Q: The target is a peptidoglycan-binding protein, and the binder is a nanobody. Both are numbered sequentially along the chains shown, not by an antibody scheme.

Target: MAGTAVLLGGALATAPAALAAPAADTCRGVSTVGLYCGYDPGTKWAEQGSKGAHVKEIQALINETTVYRKASGKRLSVDGDFGPATKAAVTWFQWYYIGESASDGIVGPQTWKELRYGKR

Starting nanobody: QVQLQESGGGLVQSGGSLRLSCAASRNISKFVLTGWYRQAPGNQRELVASIRPPEPPEYVDSVKGRFTISRDIAENTVYLQMNSLNPEDTAVYYCKGSRFIGSTLYDYWGKGTQVTVSS

A model of the two together, with the target as the first chain:
């Protein structure tokens, strides 16, 4: 993301701290949470229509801790909006990492357990 | 490695049917892509039908409604049911499967089976 700079005319105008291009999310293991991408340490229920930091966490976990991007050729927008693209990606995650019977596109306790603690 | 072996090709009259089989040496439930491609003489190999679970199968327009791709996980076999065949379907048919080993995606191809549709 290009920074919005205020032109400097000899005053000590600071350019806004940069509107940096969106960085790829950094996800790591945290002993009290599991895999964690920095958006939400919880496991709130999510489905199509859900919004918030927990949705950002789901989106980042799929992008950065699974083979979804290589399998699909797609990257989820980490926008906190559980739309059709997020539902399709969750459905794929459930199919691949959990099993066909779990592939409902809804992030409940079983899907959160796999997102946080599933083997990769 | 995964080996894929096609069978079921042959000579058939226009309007007829054939069922192609593709036997895999490894568990196909792990394939993120399973597909059938064909190549007529002088042409490039083209996609015919594919499965990318959990999405519905995809077909090239020229075979929609006539061909059906399916999988039998227990038998490690992929099928292509071909109905209402016409001479334009004449080609060598190839099976493809793709799976991850670690984070690397690997593609596997069969050697092909000839389908010849006489008018």
């Amino acid at each position: 993301m290009a920074g919005t700079a205020v032109l400097l005319g000899g005053a000590l105008a600071t350019a806004p701290a940069a509107l940096a291009a969106p960085a790829a999310d950094t996800c790591r293991g945290v002993s009290t949470v599991g895999l964690y991408c920095g958006y939400d340490p919880g496991t709130k229920w999510a489905e199509q229509g859900s919004k918030g930091a927990h949705v950002k966490e789901i989106q980042a976990l799929i992008n950065e801790t699974t083979v979804y991007r290589k399998a699909s050729g797609k990257r989820l927008s980490v926008d906190g909006d559980f739309g059709p693209a997020t539902k399709a990606a969750v459905t794929w995650f459930q199919w691949y990492y959990i099993g066909e019977s779990a592939s409902d596109g809804i992030v409940g306790p079983q899907t959160w357990k796999e997102l946080r603690y599933g083997k990769r | 490695q995964v080996q894929l072996q096609e069978s079921g090709g042959g000579l058939v009259q226009s309007g007829g049917s054939l069922r192609l089989s593709c036997a895999a040496s490894r568990n196909i439930s792990k394939f993120v892509l399973t597909g059938w491609y064909r190549q007529a003489p002088g042409n490039q190999r083209e996609l015919v039908a594919s499965i990318r679970p959990p999405e519905p199968p995809e077909y090239v327009d020229s075979v929609k409604g006539r061909f059906t791709i399916s999988r039998d996980i227990a038998e490690n076999t992929v099928y292509l049911q071909m109905n209402s065949l016409n001479p334009e379907d004449t080609a060598v048919y190839y099976c493809k499967g793709s799976r991850f080993i670690g984070s690397t995606l690997y593609d596997y191809w069969g050697k092909g089976t000839q389908v010849t549709v006489s008018s």

Structures here are computed, and so are the verdicts on whether each change strengthens, weakens or preserves binding; nothing was measured. The first candidate carries two swaps, Pro54Leu in CDR2 and Phe100Ile in CDR3. How should it rank against the incumbent, the starting nanobody?

A: Far below it, by prediction. In the incumbent, Pro54 packs against the target's Thr91, Trp92 and Trp95, while Phe100 covers Val67, Lys70 and Ala71. With both replaced, the model gives no trustworthy placement, so there are no new contacts to read. Leucine and isoleucine are both nonpolar, so lost greasiness is not an obvious cause, and the pair can't be separated. The incumbent stays.

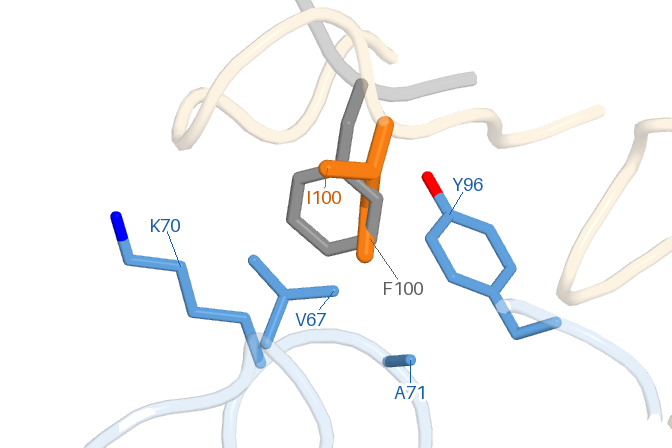
Close-up of Phe100Ile, with the old side chain in gray, the new one in orange and the target's Val67, Lys70, Ala71 and Tyr96 in blue. The close-ups each come from a single predicted structure, whose polar contacts are dashed; the text counts only contacts that most of the models share.

Q: Next, Ser29His in CDR1 with Arg52Lys in CDR2. Is the effect on affinity positive, negative or null?

A: Negative, by prediction. Ser29 only grazes the target's Trp95; His29 packs against it and its side chain hydrogen-bonds to that residue's backbone. Elsewhere the interface thins: Arg52 had a slight touch on Ala71, Lys52 has no steady contact, and Pro54 no longer packs on Trp95. A plausible reading is that the new polar contact doesn't repay the lost nonpolar one. The incumbent stays.

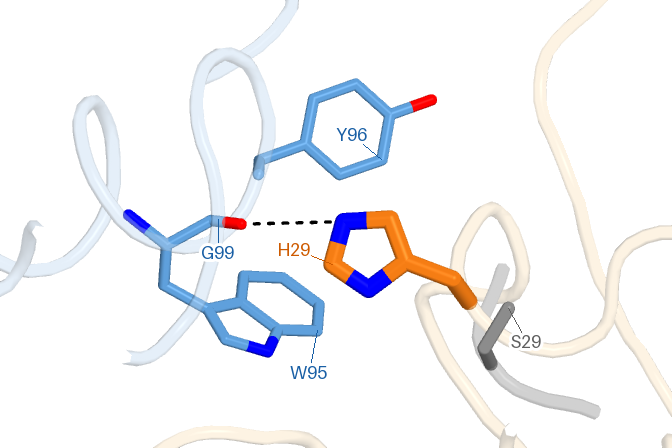
Close-up of Ser29His beside the target's Trp95, Tyr96 and Gly99.

Q: Phe31Asp in CDR1 and Leu105Tyr in CDR3. If this candidate were made, would it lose grip on the target?

A: Yes, its grip is expected to loosen. Residue 31 makes only marginal contact with the target's Trp95, as phenylalanine or as aspartate. Leu105 brushes Lys70, and Tyr105 loses even that. Binder residue Lys30 does gain a side-chain hydrogen bond to the backbone of Tyr96, yet the verdict is still negative. One possible reason is that a charged aspartate suits the neighborhood of a tryptophan less well than an aromatic ring does. Neither swap is kept.

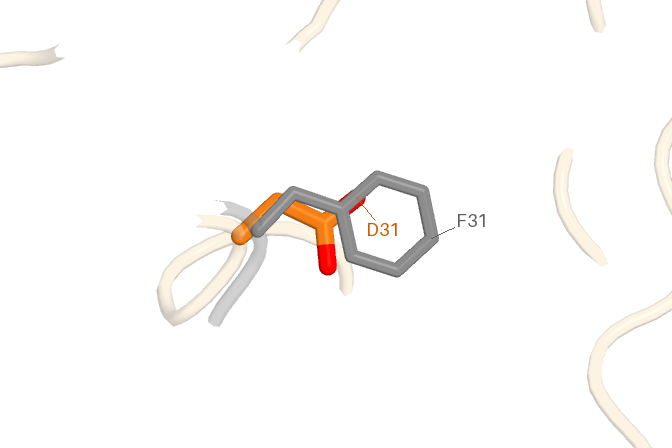
Close-up of Phe31Asp, with no target residue close enough to be drawn.

Q: Now two neighbors in CDR2, Arg52Asp and Pro53Gly. Is the pair affinity-enhancing, affinity-reducing or affinity-neutral?

A: Affinity-reducing, as modelled. Arg52's light touch on the target's Ala71 disappears with aspartate. Pro53 packs on Trp95, whereas Gly53 merely grazes it. Around them, Val32 lets go of Trp95 and Pro54 of Thr91. Ser103 partly compensates, packing on Lys70 and forming an additional hydrogen bond with it. Glycine has no side chain to lay against a tryptophan, which probably accounts for some of the loss. The incumbent is unchanged.

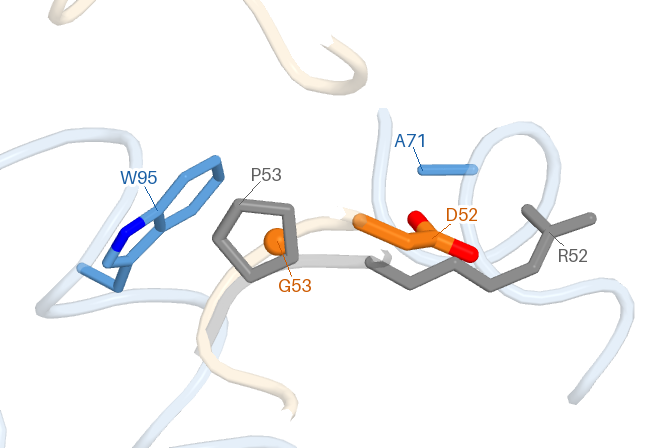
Close-up of Pro53Gly and Arg52Asp beside the target's Ala71 and Trp95.

Q: Val32Met in CDR1 together with Pro54Val in CDR2. If these were made, would binding suffer?

A: Yes, and badly, according to the prediction. Val32 packs on the target's Trp95 and Tyr96, and Pro54 on Thr91, Trp92 and Trp95. The variant's placement is too uncertain to say what replaces those contacts. Both newcomers are nonpolar, so polarity doesn't explain the drop. The swaps may simply fill the space differently, but which one matters is unresolved. The incumbent stays.

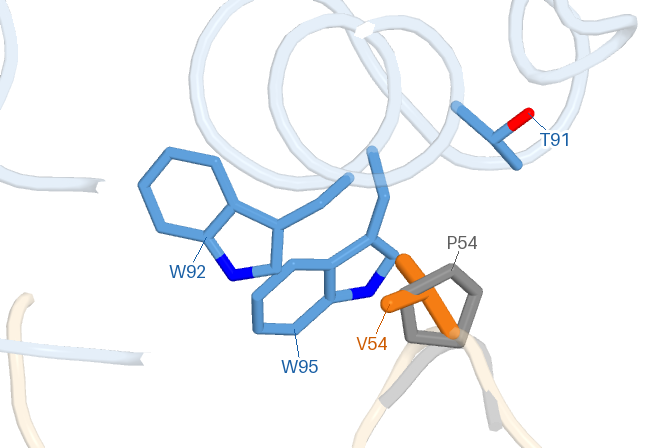
Close-up of Pro54Val, laid onto the earlier design's pose, near the target's Thr91, Trp92 and Trp95.

Q: Arg52Tyr and Pro53Phe put two aromatic rings side by side in CDR2. Would they disrupt binding to the target?

A: Yes, severe disruption is predicted. Arg52 barely reaches the target's Ala71 in the incumbent, but Pro53 packs on Trp95. One might expect phenylalanine to stack well there, yet no reliable pose emerges. Two bulky rings may be more than this part of the interface can hold, though the missing pose leaves that as a guess. Neither swap is carried forward.

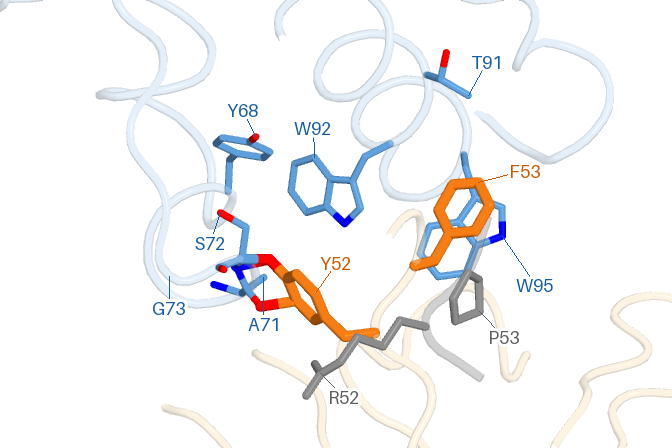
Close-up of Pro53Phe and Arg52Tyr near target residues including Ala71, Trp92 and Trp95.

Q: Over to CDR3, with Phe100Leu and Ser103Gly. How should this candidate rank against the incumbent?

A: Far below it, the prediction says. Phe100 packs on the target's Val67, Lys70 and Ala71, and Ser103 hydrogen-bonds to Lys70 through its own backbone. Glycine still has a backbone, so that bond is not ruled out on chemical grounds, but the model can't place the variant with confidence. Glycine's extra flexibility might unsettle the loop; Leu100 could equally be responsible. The incumbent stays.

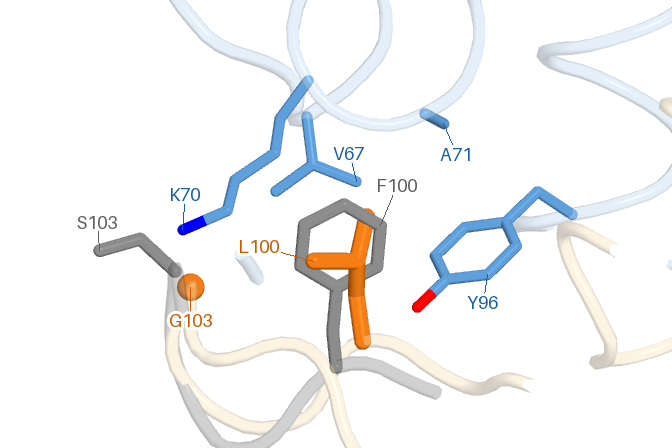
Close-up of Phe100Leu and Ser103Gly beside the target's Val67, Lys70, Ala71 and Tyr96.

Q: Phe31Ile in CDR1 and Pro54Ile in CDR2. Is the effect on affinity positive, negative or null?

A: Strongly negative, by prediction. Phe31 contributes only a faint contact with the target's Trp95, while Pro54 packs on Thr91, Trp92 and Trp95, so more contact is at stake at 54. The new pose is not dependable enough to show what survives. This is the third nonpolar replacement for Pro54 to appear in a heavily penalized pair, which suggests that greasiness alone is not enough there. Both swaps are dropped.

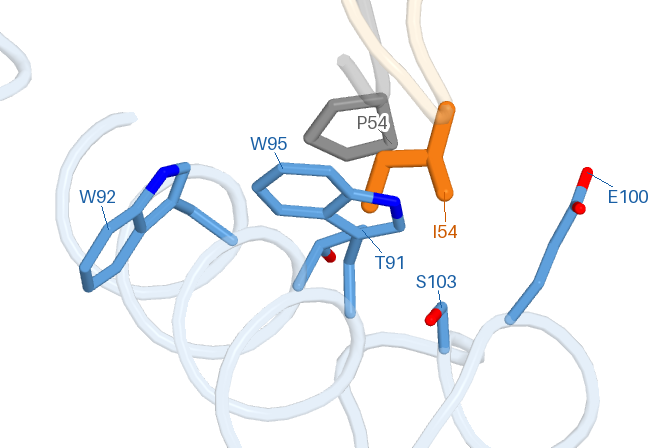
Close-up of Pro54Ile, laid onto the earlier design's pose, near the target's Thr91, Trp92, Trp95, Glu100 and Ser103.

Q: Leu33Phe in CDR1 with Ser103Val in CDR3. Would this candidate lose grip on the target?

A: No, its grip is predicted to tighten. Residue 33 has no steady contact with the target either before or after. At 103 the backbone hydrogen bond to Lys70 survives, and the valine side chain also packs on Val67. A nonpolar side chain meeting a nonpolar neighbor is a sensible reason for the gain, although Phe33 might help indirectly. Both swaps are carried forward, so the incumbent now has Phe33 and Val103.

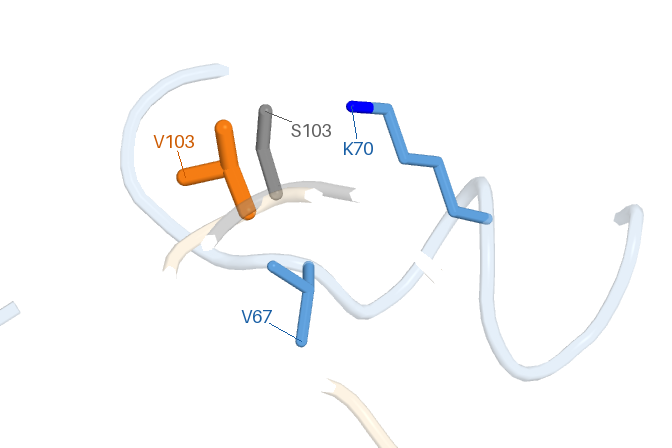
Close-up of Ser103Val beside the target's Val67 and Lys70.

Q: On that incumbent, take Phe31Trp in CDR1 and Pro53Ala in CDR2. Affinity-enhancing, affinity-reducing or affinity-neutral?

A: Affinity-reducing, as predicted. Trp31 only skims the target's Trp95, just as Phe31 did, and Ala53 still packs on Trp95 as Pro53 did. The visible loss is next door, where Arg52 gives up its side-chain hydrogen bond to the backbone of Ala71. That loss may explain the lower ranking, but the contacts don't show which swap causes it. The incumbent stays.

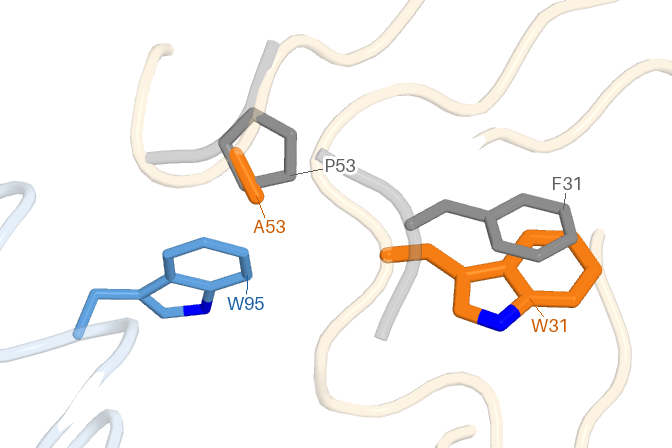
Close-up of Pro53Ala and Phe31Trp beside the target's Trp95.

Q: Pro53Phe again, this time with Val103Ser, which restores the starting residue at 103. Would binding suffer?

A: Yes, heavily, in the model's judgment. Pro53 packs on the target's Trp95; Val103 packs on Val67 and holds Lys70 through its backbone. No credible pose comes back for the variant. Serine at 103 was compatible with a confident complex in the starting design, so Phe53 is the likelier culprit, perhaps because of its size. The incumbent keeps Pro53 and Val103.

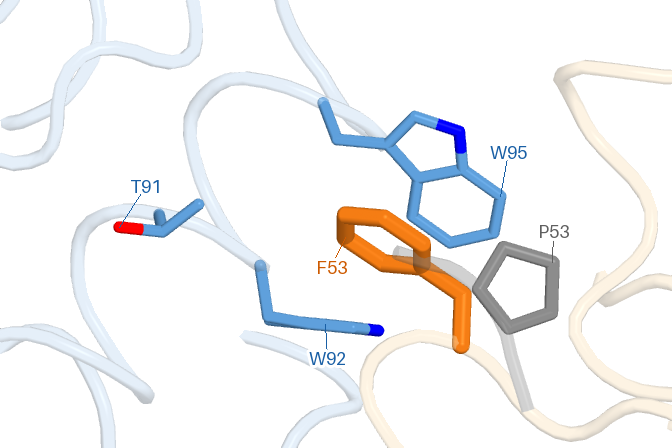
Close-up of Pro53Phe near the target's Thr91, Trp92 and Trp95.

Q: Phe31Met in CDR1 and Arg52Trp in CDR2. Would they disrupt binding?

A: Yes, a large disruption is predicted. Phe31 has little direct contact to lose, but Arg52's side chain hydrogen-bonds to the backbone of the target's Ala71. Tryptophan is bulkier and lacks arginine's charge, so it is a poor stand-in for that role. This remains an inference, because the variant's pose can't be trusted and Met31 came along too. The incumbent is unchanged.

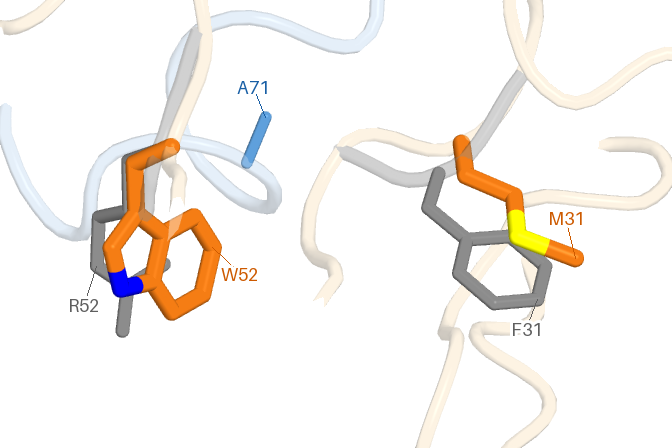
Close-up of Arg52Trp and Phe31Met near the target's Ala71.

Q: Phe31Trp and Phe100Ile, each seen before with a different partner, now come together. How should this candidate rank against the incumbent?

A: Above it, by prediction. Trp31 still only skims the target's Trp95, and Ile100 packs on Val67, Lys70 and Ala71, exactly the residues Phe100 covered. Val32 loses its packing on Trp95 and Val103 its packing on Val67, so the listed contacts don't explain the gain. What the result does show is that Ile100 can do phenylalanine's job here. Both swaps are carried forward, joining Phe33 and Val103.

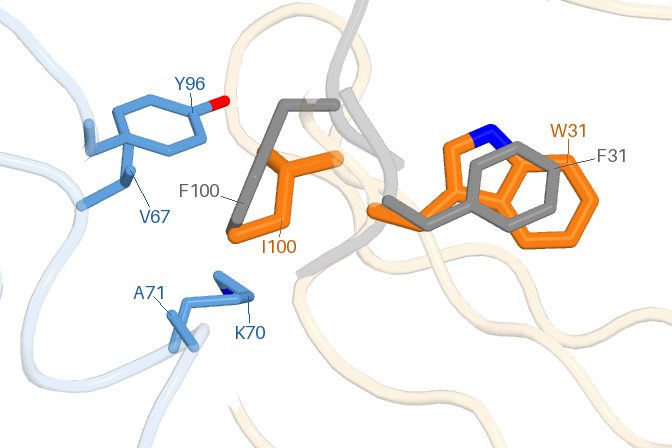
Close-up of Phe100Ile and Phe31Trp near the target's Val67, Lys70, Ala71 and Tyr96.

Q: Val32Met returns on the new incumbent, paired with Pro54Ser. Is the effect on affinity positive, negative or null?

A: Negative, and by a wide predicted margin. Val32 now packs on the target's Ala71 and Tyr96, and Pro54 still covers Thr91, Trp92 and Trp95. Serine is small and polar, a weak match for two tryptophans, which may be part of the problem. With no firm pose, Met32 can't be cleared of blame. Neither swap is kept.

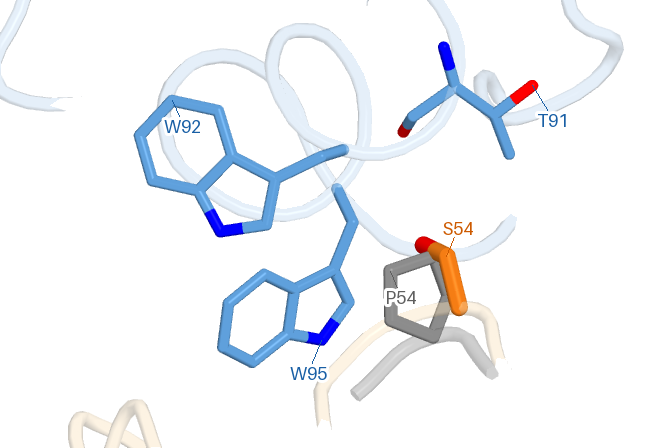
Close-up of Pro54Ser, laid onto the earlier design's pose, near the target's Thr91, Trp92 and Trp95.

Q: Val32Asn in CDR1 with Pro53Ala in CDR2. Would this candidate lose its grip?

A: Yes, its grip is predicted to loosen greatly. Val32 packs on the target's Ala71 and Tyr96, and Pro53 on Trp95. Ala53 kept its packing in an earlier candidate that had a confident pose, so attention shifts to Asn32, whose polar side chain suits a nonpolar contact poorly. The background has changed since then, however, and this pose is unreliable. The incumbent stays.

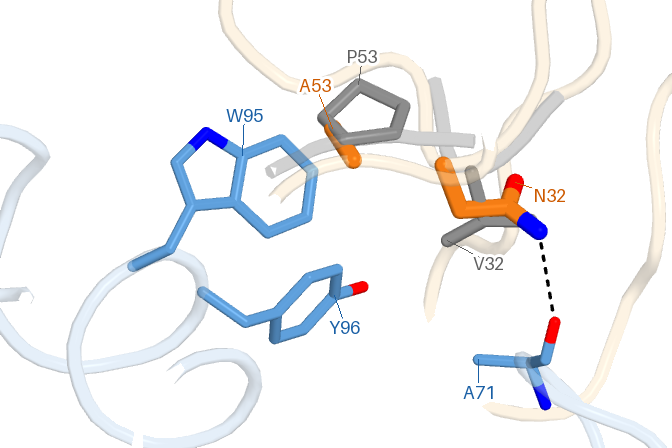
Close-up of Val32Asn and Pro53Ala near the target's Ala71, Trp95 and Tyr96.

Q: Two tyrosines next, Arg52Tyr in CDR2 and Ile100Tyr in CDR3. Affinity-enhancing, affinity-reducing or affinity-neutral?

A: Strongly affinity-reducing, as modelled. Arg52's side-chain hydrogen bond to the backbone of the target's Ala71 is put at risk, along with Ile100's packing on Val67, Lys70 and Ala71. The model can't settle on a pose. Tyrosine adds a polar hydroxyl at a largely nonpolar spot, which may count against it at 100, but the two swaps can't be told apart. The incumbent is unchanged.

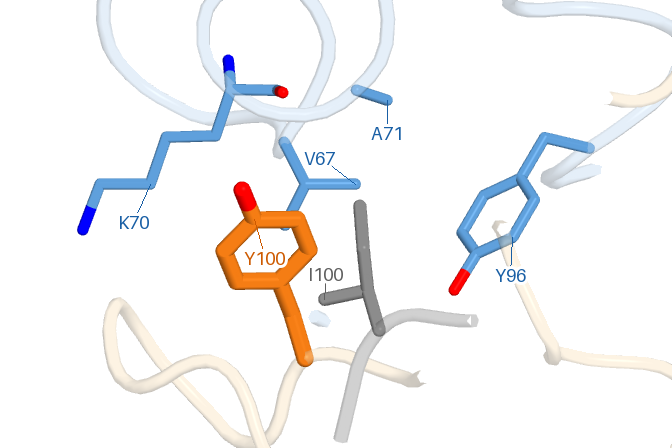
Close-up of Ile100Tyr beside the target's Val67, Lys70, Ala71 and Tyr96.

Q: Trp31Val in CDR1 and Leu105Trp in CDR3. Would binding to the target suffer?

A: Yes, a great deal, the prediction suggests. Trp31 only grazes the target's Trp95, whereas Leu105 now packs on Lys70. The larger Trp105 may not fit where leucine does, but without a dependable pose the contacts can't confirm it. Trp31 and Leu105 both stay.

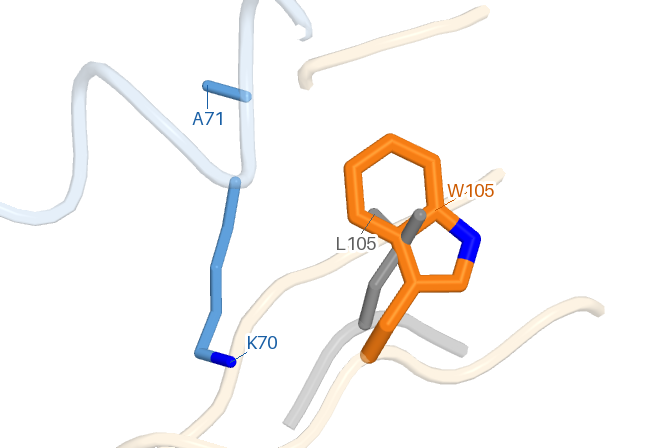
Close-up of Leu105Trp near the target's Lys70 and Ala71.

Q: Val32Pro in CDR1 with Pro54Arg in CDR2. Would they disrupt binding?

A: Yes, severely, by prediction. Val32's packing on the target's Ala71 and Tyr96 and Pro54's on Thr91, Trp92 and Trp95 are both in play, and no reliable arrangement replaces them. Arg54 would bring a long, charged side chain to a surface that proline meets with a compact, nonpolar one, a likely handicap. Pro32 could also be harmful. The incumbent stays.

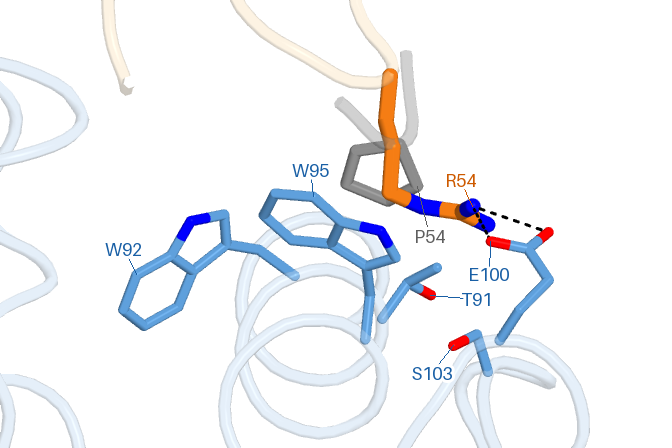
Close-up of Pro54Arg near the target's Thr91, Trp92, Trp95, Glu100 and Ser103.

Q: Pro54Lys in CDR2 and Thr104Ile in CDR3. How should this candidate rank against the incumbent?

A: Far below it, again by prediction. Pro54 packs on the target's Thr91, Trp92 and Trp95, while Thr104 has only a marginal contact with Lys70. The variant can't be placed confidently. As with arginine, lysine's charge is a plausible liability beside the tryptophans, though Ile104 isn't excluded. Neither swap is kept.

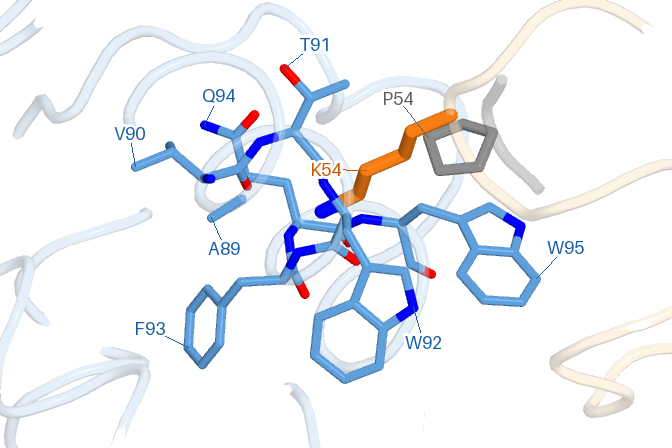
Close-up of Pro54Lys, laid onto the earlier design's pose, near target residues including Thr91, Trp92 and Trp95.

Q: Which design is the overall best, then, and what does it carry?

A: It is the incumbent with Phe31Trp, Leu33Phe, Phe100Ile and Ser103Val. It is predicted to bind far better than the starting nanobody, with moderate confidence in its modelled interface.

Best design: QVQLQESGGGLVQSGGSLRLSCAASRNISKWVFTGWYRQAPGNQRELVASIRPPEPPEYVDSVKGRFTISRDIAENTVYLQMNSLNPEDTAVYYCKGSRIIGVTLYDYWGKGTQVTVSS

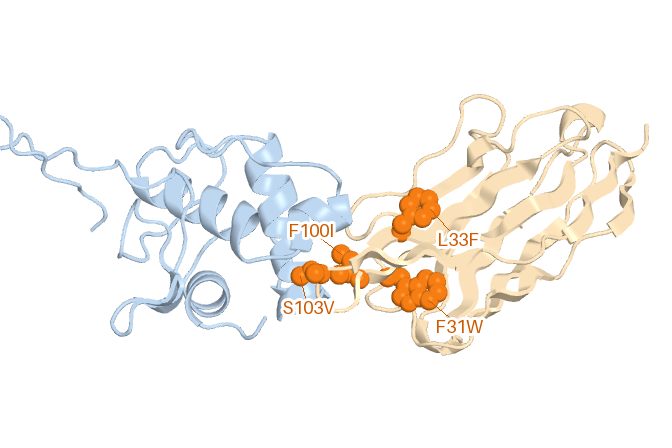
The whole final complex, with the target in pale blue, the binder in pale orange and the side chains that differ from the start as orange spheres.

Q: What does this target want from a binder?

A: The predictions favor a compact, mostly nonpolar surface set against the target's helices. Pro54 is the clearest position to leave alone. It packs on Thr91, Trp92 and Trp95, and every pair that replaced it, whether with a nonpolar, small polar or positively charged residue, fell far behind. Each had a partner swap, so the evidence is strong but not isolated. Pro53, on Trp95, also looks worth keeping: glycine, alanine and phenylalanine all appeared in losing pairs.

Val32 suits the contact with Ala71 and Tyr96; methionine, asparagine and proline came only in heavily penalized pairs. Arg52 earns its place through a side-chain hydrogen bond to the backbone of Ala71, and no pair that replaced it did well.

In CDR3, position 100 needs a nonpolar side chain over Val67, Lys70 and Ala71. Isoleucine and phenylalanine both serve, while leucine and tyrosine remain doubtful. Val103 is favored and keeps a backbone hydrogen bond to Lys70. Leu105 packs on Lys70, and larger aromatics there came with losses.

Trp31 and Phe33 belong to the best design, but their direct contacts are slight or absent, so their own contributions are unproven. The main things to avoid are charge or extra bulk in CDR2 at 53 and 54, and polar replacements at 32.